Student: The target is a HicA family toxin from a Nitrososphaeria archaeon: MSRLPNLSARDVAKRLHKLCFKKERQKGSRLTLGRSTGEKVTLPVHCDRELSRGVMKQVINLLEDRFNYTRPEAIEFLRTGRPLKIDCPLTY

The starting binder is an antibody Fv: VH: EVQLVQSGAEVKKPGASVKVSCKASGYDIEDSAMYWVRQAPGQGLEWIGEISPSQNTRNFNEKFKSRATLTVDTSTSTAYLELSSLRSEDTAVYYCARLRQHRYWGQGTLVTVSS VL: DIQMTQSPSSLSASVGDRVTITCKASQNIGIYLAWFQQKPGKAPKGLIYSANRLQSGVPSRFSGSGSGTDFTLTISSLQPEDFATYYCQQTVYLRLTFGQGTKVEIK

This is the structural model for those sequences.
């Protein structure tokens, strides 16, 4: 099983932006990202501190549930920032 | 092997509530969204809602939002759909499903609402 | 909501026939389309995900194609166990929507 990458909330937000997530709100230490198809992700923002394994697993589960990634594919996407395909609802 | 096993058939009167269970095995129920879908006799499939334990989210078809409750008990690996204020048009087979790459469905639970 | 329209709503075929069922989405859904088989009194059974990827254990006579708005399920040589109703489903938007079904009956 591939090891989870060490990423901050900012890193993960940057990865998810490539799947057309955008900032919807930030309330205190909670950043909410959303996508026009209805998906939402809330990340704890602690400057450049790495996200917990639990939060990383939450993101991986979303990728598997909504983007048909396998777990290795989701981990590789988070590690490299390279999506399997451009998957933006507004792309023609 | 992923399996979803649902509770048995129910007969209810209008105005009552029903609670359908869906026991998951072969994966950690906390790690995957659970979908609920129903099928009225002779009709197609209608999405009711979903619950994602890892996201701590619930999403509903607006048609059901005021009457449907979705929960997960991770200690028993069981998801629940509760539908209140039942009407005769709620008569259907109710399914739970795990809809990742490999699509797994429960066997269905017939709920009959008759006066 | 994304409407999914299947054609035909029913068809009659003989064992060995090539069967083609189409599914049209009201909006571009990319490749995020699944196909299910359902027999009377049984739960749906997954066949294809991501438009053309066969689920494990599904016979190779089943195939899927298409992207965007137009999708096809093909059974290359119909077998007795393939007489069932077939549904497509979009998996892009949280509000899941299904085609109305295509019933494949024995001729």
């Amino acid at each position: 099983m591939s090891r989870l990458p060490n990423l901050s909330a900012r890193d993960v937000a940057k990865r998810l932006h490539k799947l057309c997530f955008k900032k919807e709100r930030q309330k205190g230490s909670r950043l909410t990202l959303g996508r026009s198809t209805g998906e939402k992700v809330t990340l704890p923002v602690h400057c450049d501190r790495e996200l917990s394994r639990g939060v990383m697993k939450q993101v991986i589960n979303l990728l598997e549930d909504r983007f048909n990634y396998t777990r290795p594919e989701a981990i590789e996407f988070l590690r490299t920032g390279r999506p399997l395909k451009i998957d933006c609802p507004l792309t023609y | 092997e992923v399996q979803l096993v649902q509770s048995g058939a129910e007969v209810k009167k209008p105005g009552a509530s029903v609670k359908v269970s869906c026991k998951a095995s072969g994966y950690d129920i906390e790690d995957s969204a659970m979908y609920w879908v129903r099928q009225a006799p002779g009709q197609g499939l209608e999405w009711i809602g979903e619950i994602s334990p890892s996201q701590n989210t619930r999403n509903f078809n607006e048609k059901f939002k005021s009457r449907a409750t979705l929960t997960v008990d991770t200690s028993t690996s069981t998801a629940y759909l509760e539908l209140s204020s039942l009407r005769s048009e709620d008569t259907a087979v109710y399914y739970c499903a795990r809809l990742r790459q490999h699509r797994y469905w429960g066997q269905g639970t017939l709920v009959t609402v008759s006066s | 909501d994304i409407q999914m329209t299947q054609s035909p709503s029913s068809l009659s075929a003989s064992v060995g026939d090539r069967v083609t069922i189409t599914c049209k989405a009201s909006q571009n859904i990319g490749i995020y389309l699944a196909w299910f088989q359902q027999k009377p009194g049984k739960a749906p059974k997954g066949l294809i995900y991501s438009a053309n990827r066969l689920q494990s254990g599904v016979p190779s006579r089943f195939s899927g194609s298409g992207s965007g708005t137009d999708f096809t399920l093909t059974i290359s040589s119909l077998q007795p166990e393939d007489f069932a109703t077939y549904y497509c489903q979009q998996t892009v938007y949280l509000r899941l929507t299904f085609g109305q079904g295509t019933k494949v009956e024995i001729k």

Where do they meet?

Tutor: Mainly along the target's helix from K57 to F67, at neighboring N68, and at loops around T37 and D87. VH D31 forms a salt bridge with K57, VH R100 pairs with E64 and D65, and VL Y32 lies against F67 and D87. Numbering runs sequentially along each chain, and residues without VH or VL are the target's. Nothing is measured in a lab; structures and outcomes alike are computed.

Student: Would VH Q101M with VL Y32D be expected to raise or lower binding?

Tutor: Lower it sharply, most likely. In the parent, our best design so far, VH Q101 hydrogen-bonds to the N68 backbone and VL Y32 to D87. The variant cannot be placed reliably, so repulsion between the new aspartate and D87 is only a guess.

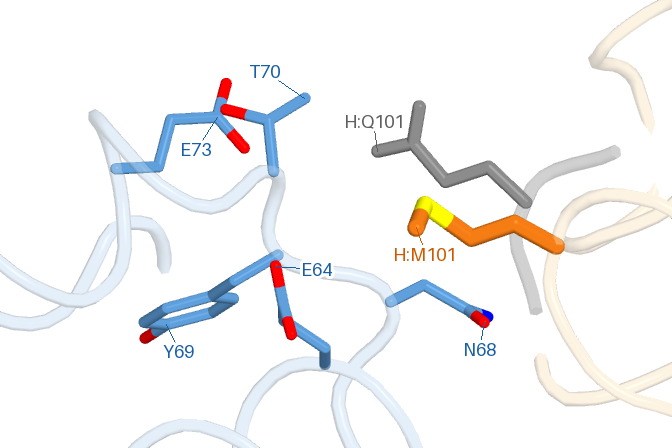
VH Q101M near target N68 and Y69, with the old side chain gray, the new one orange and target residues blue. In every panel, a dashed line is a polar contact in that particular model; the text counts only contacts that most of the models share.

Student: Could VH S32N with VL Y93N give a tighter hold?

Tutor: No, a looser hold is predicted. VH N32 lacks serine's hydrogen bond to D65, and VH Q55 loses its bonds to Q58. VL N93 still rests on T37. Asparagine may be too large beside the helix.

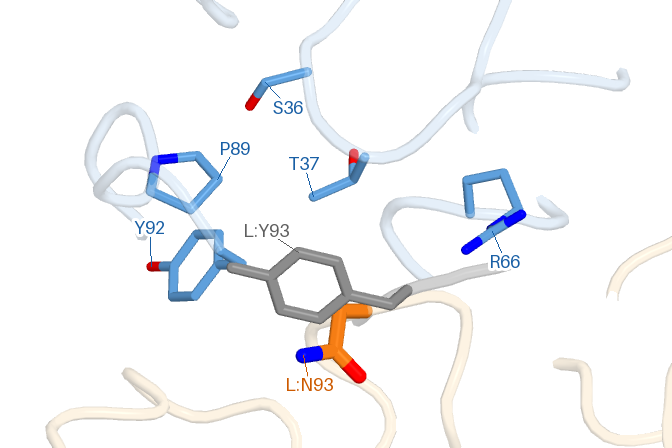
VL Y93N near target T37 and P89.

Student: Does the variant with VH L99R and VL I31N hold on more tightly?

Tutor: Seemingly yes, by prediction, and it becomes the parent. VH L99 only grazes D65, whereas arginine lies against D65 and R66. Reaching acidic D65 may outweigh the like charge of R66. VL position 31 just brushes K85 either way.

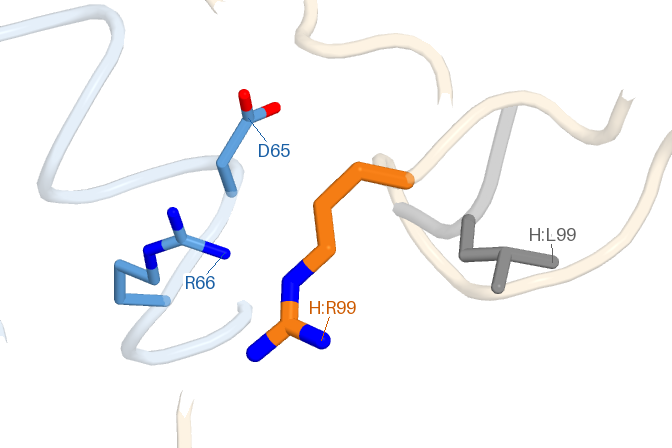
VH L99R near target D65 and R66.

Student: Following VH R99W and VL G30K, how does binding compare?

Tutor: It is predicted to be far worse than the parent's. VL K30 gains a hydrogen bond to the C88 backbone, but VH W99 makes no lasting contact. A bulky, neutral ring may be unable to follow arginine's path along D65 and R66.

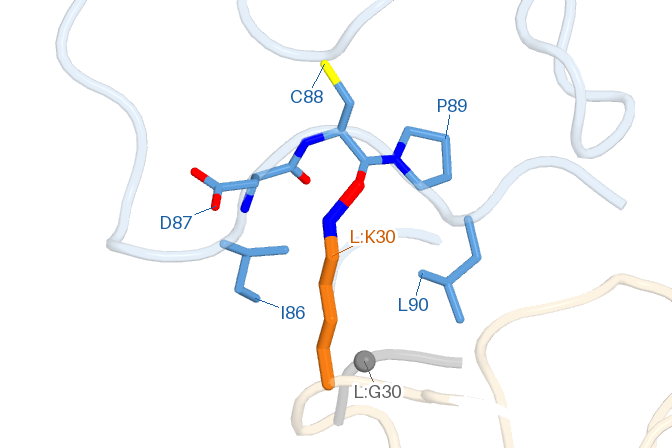
VL G30K near target D87 and C88.

Student: Do VH D31T and VL Y32I make a stronger binder?

Tutor: No, a much weaker one, as modelled. Neutral VH T31 loses the K57 salt bridge, and VL I32 gives up the ring's packing against F67 and D87. The backbone bond between VL L94 and T37 also goes, and new contacts elsewhere apparently fail to compensate.

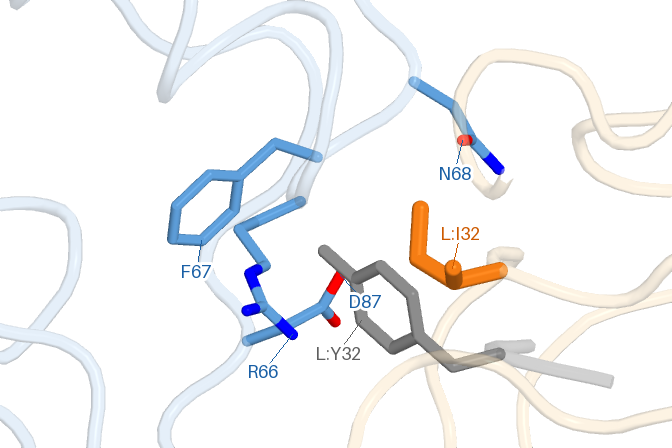
VL Y32I near target F67, N68 and D87.

Student: True or false: VH S32L with VL Y93H would cost some binding.

Tutor: True, and the predicted loss is large. VH L32 trades the D65 hydrogen bond for packing against N61 and D65, and VH R100 loses its D65 salt bridge. VL H93 keeps touching T37. A greasy side chain beside a carboxylate is a plausible cause.

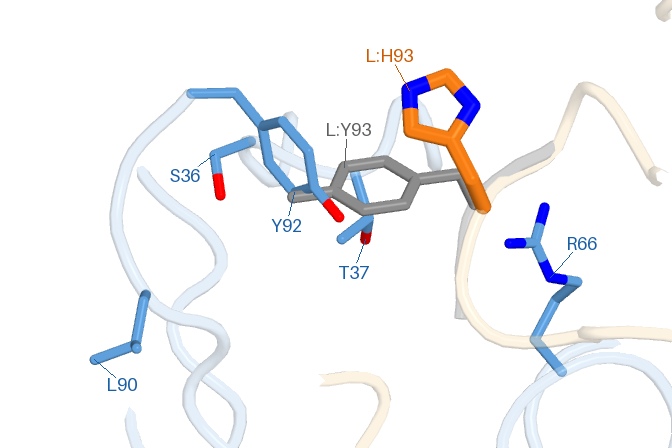
VL Y93H near target T37 and L90.

Student: Would VH D31N with VL S50L be expected to raise or lower binding?

Tutor: Lower it, most likely. VH N31 keeps aspartate's shape but lacks the charge that pairs with K57. VL L50 touches N68 without serine's hydrogen bond. Either loss could matter.

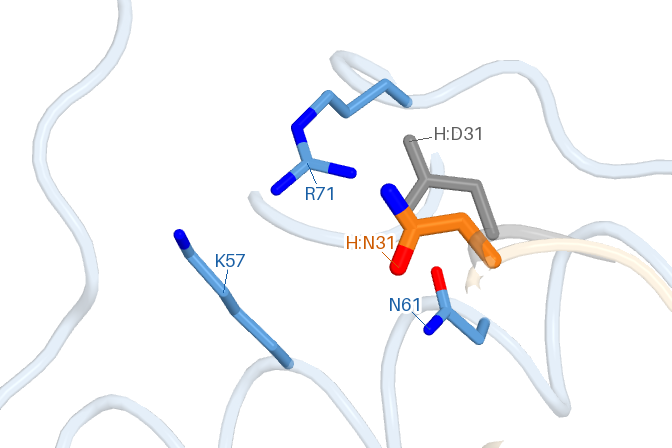
VH D31N near target K57 and N61.

Student: Could VH R100K with VL L94I tighten the hold?

Tutor: No, the modelled hold stays similar, so the parent stands. VH K100 keeps the salt bridge to E64 but not D65. VL I94 still sits against G38 and R66, without the backbone bond to T37. These conservative swaps seem to preserve enough.

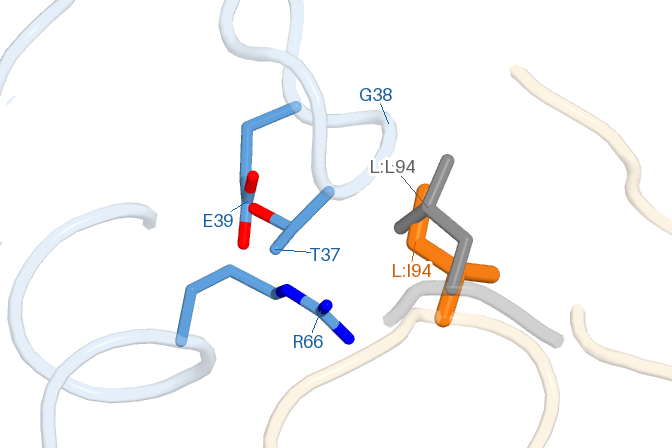
VL L94I near target T37, G38 and R66.

Student: Does the variant with VL Y32R and VL V92D grip more tightly?

Tutor: Seemingly not; its predicted grip loosens. VL D92 gains a salt bridge to R35 and bonds to R66 through its own backbone. But VL R32 loses the packing against F67 and D87 and brings positive charge near R35, which may outweigh those gains.

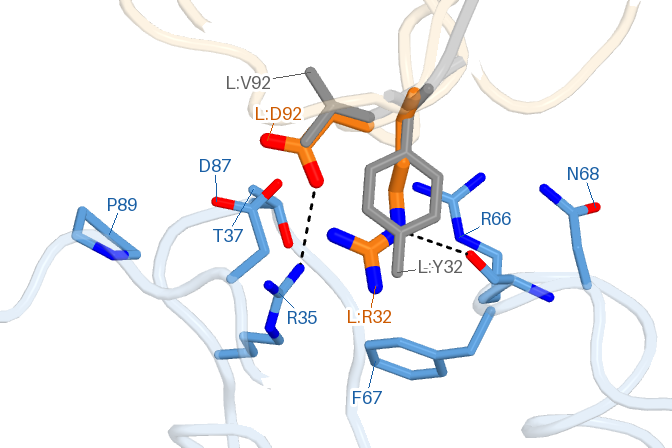
VL Y32R and VL V92D near target R35, R66, F67 and D87.

Student: Following VH Q101R and VL V92Y, how does the binder compare?

Tutor: It is predicted to bind better and becomes the parent. VH Q101 has no stable contact at this stage, while arginine hydrogen-bonds to the Y69 backbone. VL V92 only skims T37 and E39, while tyrosine settles against T37 and P89. Longer reach may help at either position.

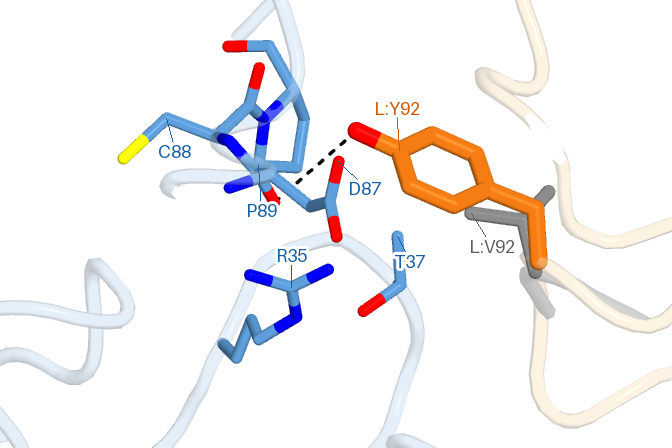
VL V92Y near target T37 and P89.

Student: Is the variant with VL Y32F and VL L94P a stronger binder?

Tutor: No, it is computed to be weaker. Lacking the hydroxyl, VL F32 keeps F67 but loses D87. VL P94 has no backbone NH to donate, and both the T37 bond and leucine's packing against G38 and R66 disappear.

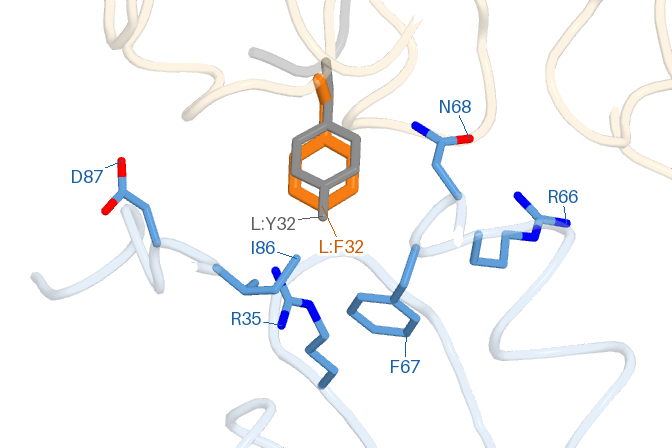
VL Y32F near target F67 and D87.

Student: True or false: VL N28Y with VL S50P would cost some binding.

Tutor: False; it gains predicted binding and is the new parent. VL N28 hardly reaches L90, whereas tyrosine lies against D87 and hydrogen-bonds to it. VL P50 drops the N68 bond, but framework VL Y49 supplies one. VL Y32 loses its D87 bond and F67 packing, so the gain may reflect a broader rearrangement.

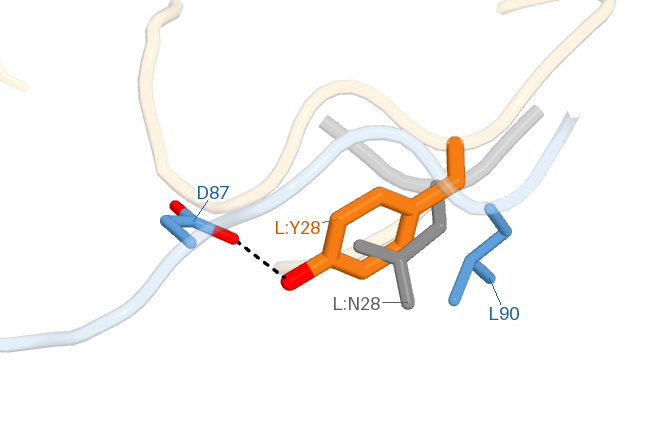
VL N28Y near target D87 and L90.

Student: Would VH R100N with VL Y93H be expected to raise or lower binding?

Tutor: Lower it, most likely. Short, neutral VH N100 loses the E64 packing and both salt bridges. VL H93 stays on T37, but neighboring VL Y92 loses its bonds to the D87 and C88 backbone.

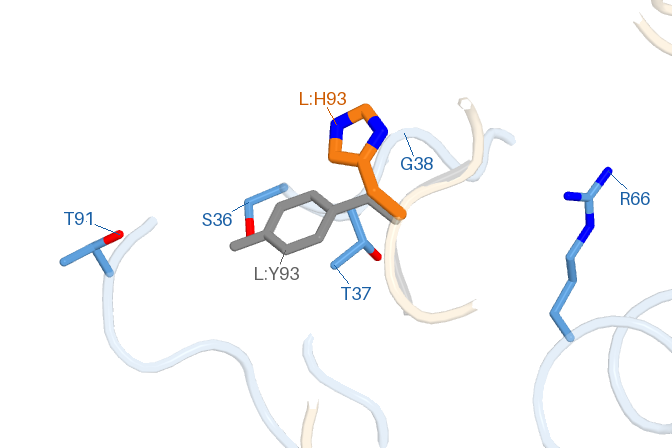
VL Y93H near target T37 and G38.

Student: Could VH R100L with VL Y28L give a tighter hold?

Tutor: No, the predicted hold is similar, and the parent stays. VH L100 loses both salt bridges yet still leans on E64, suggesting that packing matters more than charge here. VL L28 lets go of D87, but VL Y32 regains its bond there, perhaps compensating.

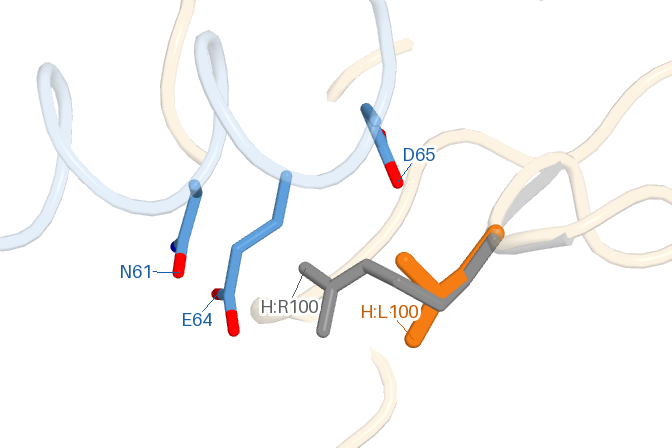
VH R100L near target E64 and D65.

Student: Does the variant with VH A33G and VL T91N hold on more tightly?

Tutor: Seemingly not; its modelled grip stays similar, and neither swap is kept. VH G33 still bonds to D65 through its backbone, which needs no side chain. VL N91 loses the backbone bond to R66, and the contacts don't explain why that is tolerated.

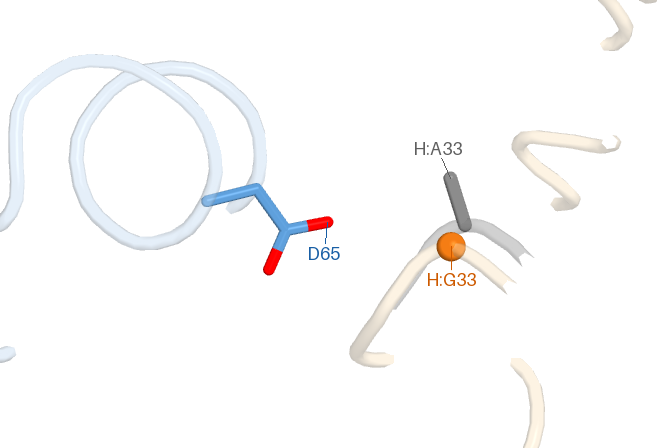
VH A33G near target D65.

Student: Following VH R99S and VL Y32F, how does binding compare?

Tutor: It is predicted to be far worse. VH S99 scarcely reaches D65 and R66, where arginine packs. VL F32 shifts from D87 to F67 and I86, and VL N31 loses a hydrogen bond to K85. This trial cannot apportion the blame.

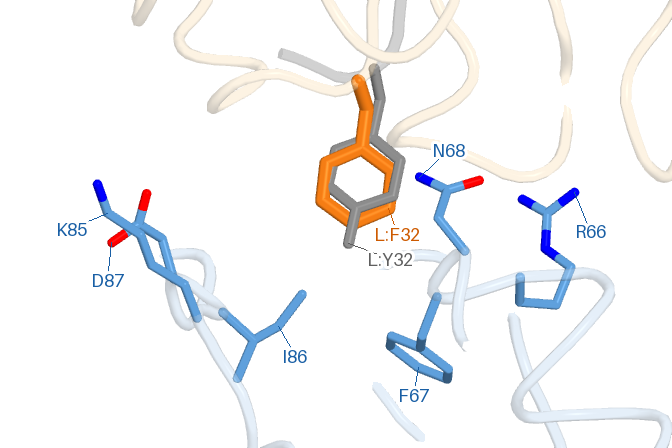
VL Y32F near target F67, I86 and D87.

Student: Which design is best overall?

Tutor: The one carrying VH L99R, VH Q101R, VL N28Y, VL I31N, VL S50P and VL V92Y, predicted to bind far better than the start: VH: EVQLVQSGAEVKKPGASVKVSCKASGYDIEDSAMYWVRQAPGQGLEWIGEISPSQNTRNFNEKFKSRATLTVDTSTSTAYLELSSLRSEDTAVYYCARRRRHRYWGQGTLVTVSS VL: DIQMTQSPSSLSASVGDRVTITCKASQYIGNYLAWFQQKPGKAPKGLIYPANRLQSGVPSRFSGSGSGTDFTLTISSLQPEDFATYYCQQTYYLRLTFGQGTKVEIK

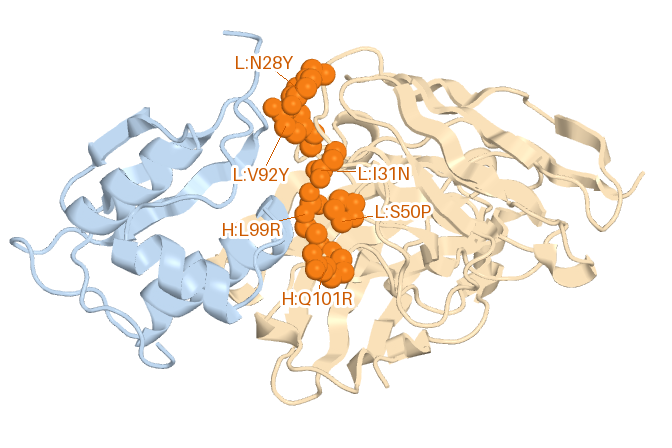
The final complex, with the target pale blue, the binder pale orange and side chains that differ from the start as orange spheres.

Student: What does this target want from a binder?

Tutor: The swaps come in pairs, so individual preferences are inferences. Along the helix, the predictions favor an acid at VH 31 for K57, a small hydrogen-bonding serine at VH 32 for D65, and arginine at VH 99 against D65 and R66. VH 100 seems to need enough side chain to rest on E64, with charge optional.

At the loops, they favor tyrosines: VL 28 and VL 32 at D87, VL 49 at N68, VL 92 across T37 and P89, and VL 93 at T37. Leucine or isoleucine suits VL 94, beside G38 and R66. They argue against neutralizing VH 31, enlarging VH 32, putting tryptophan or serine at VH 99, placing proline at VL 94, or replacing the tyrosine at VL 32 or VL 93.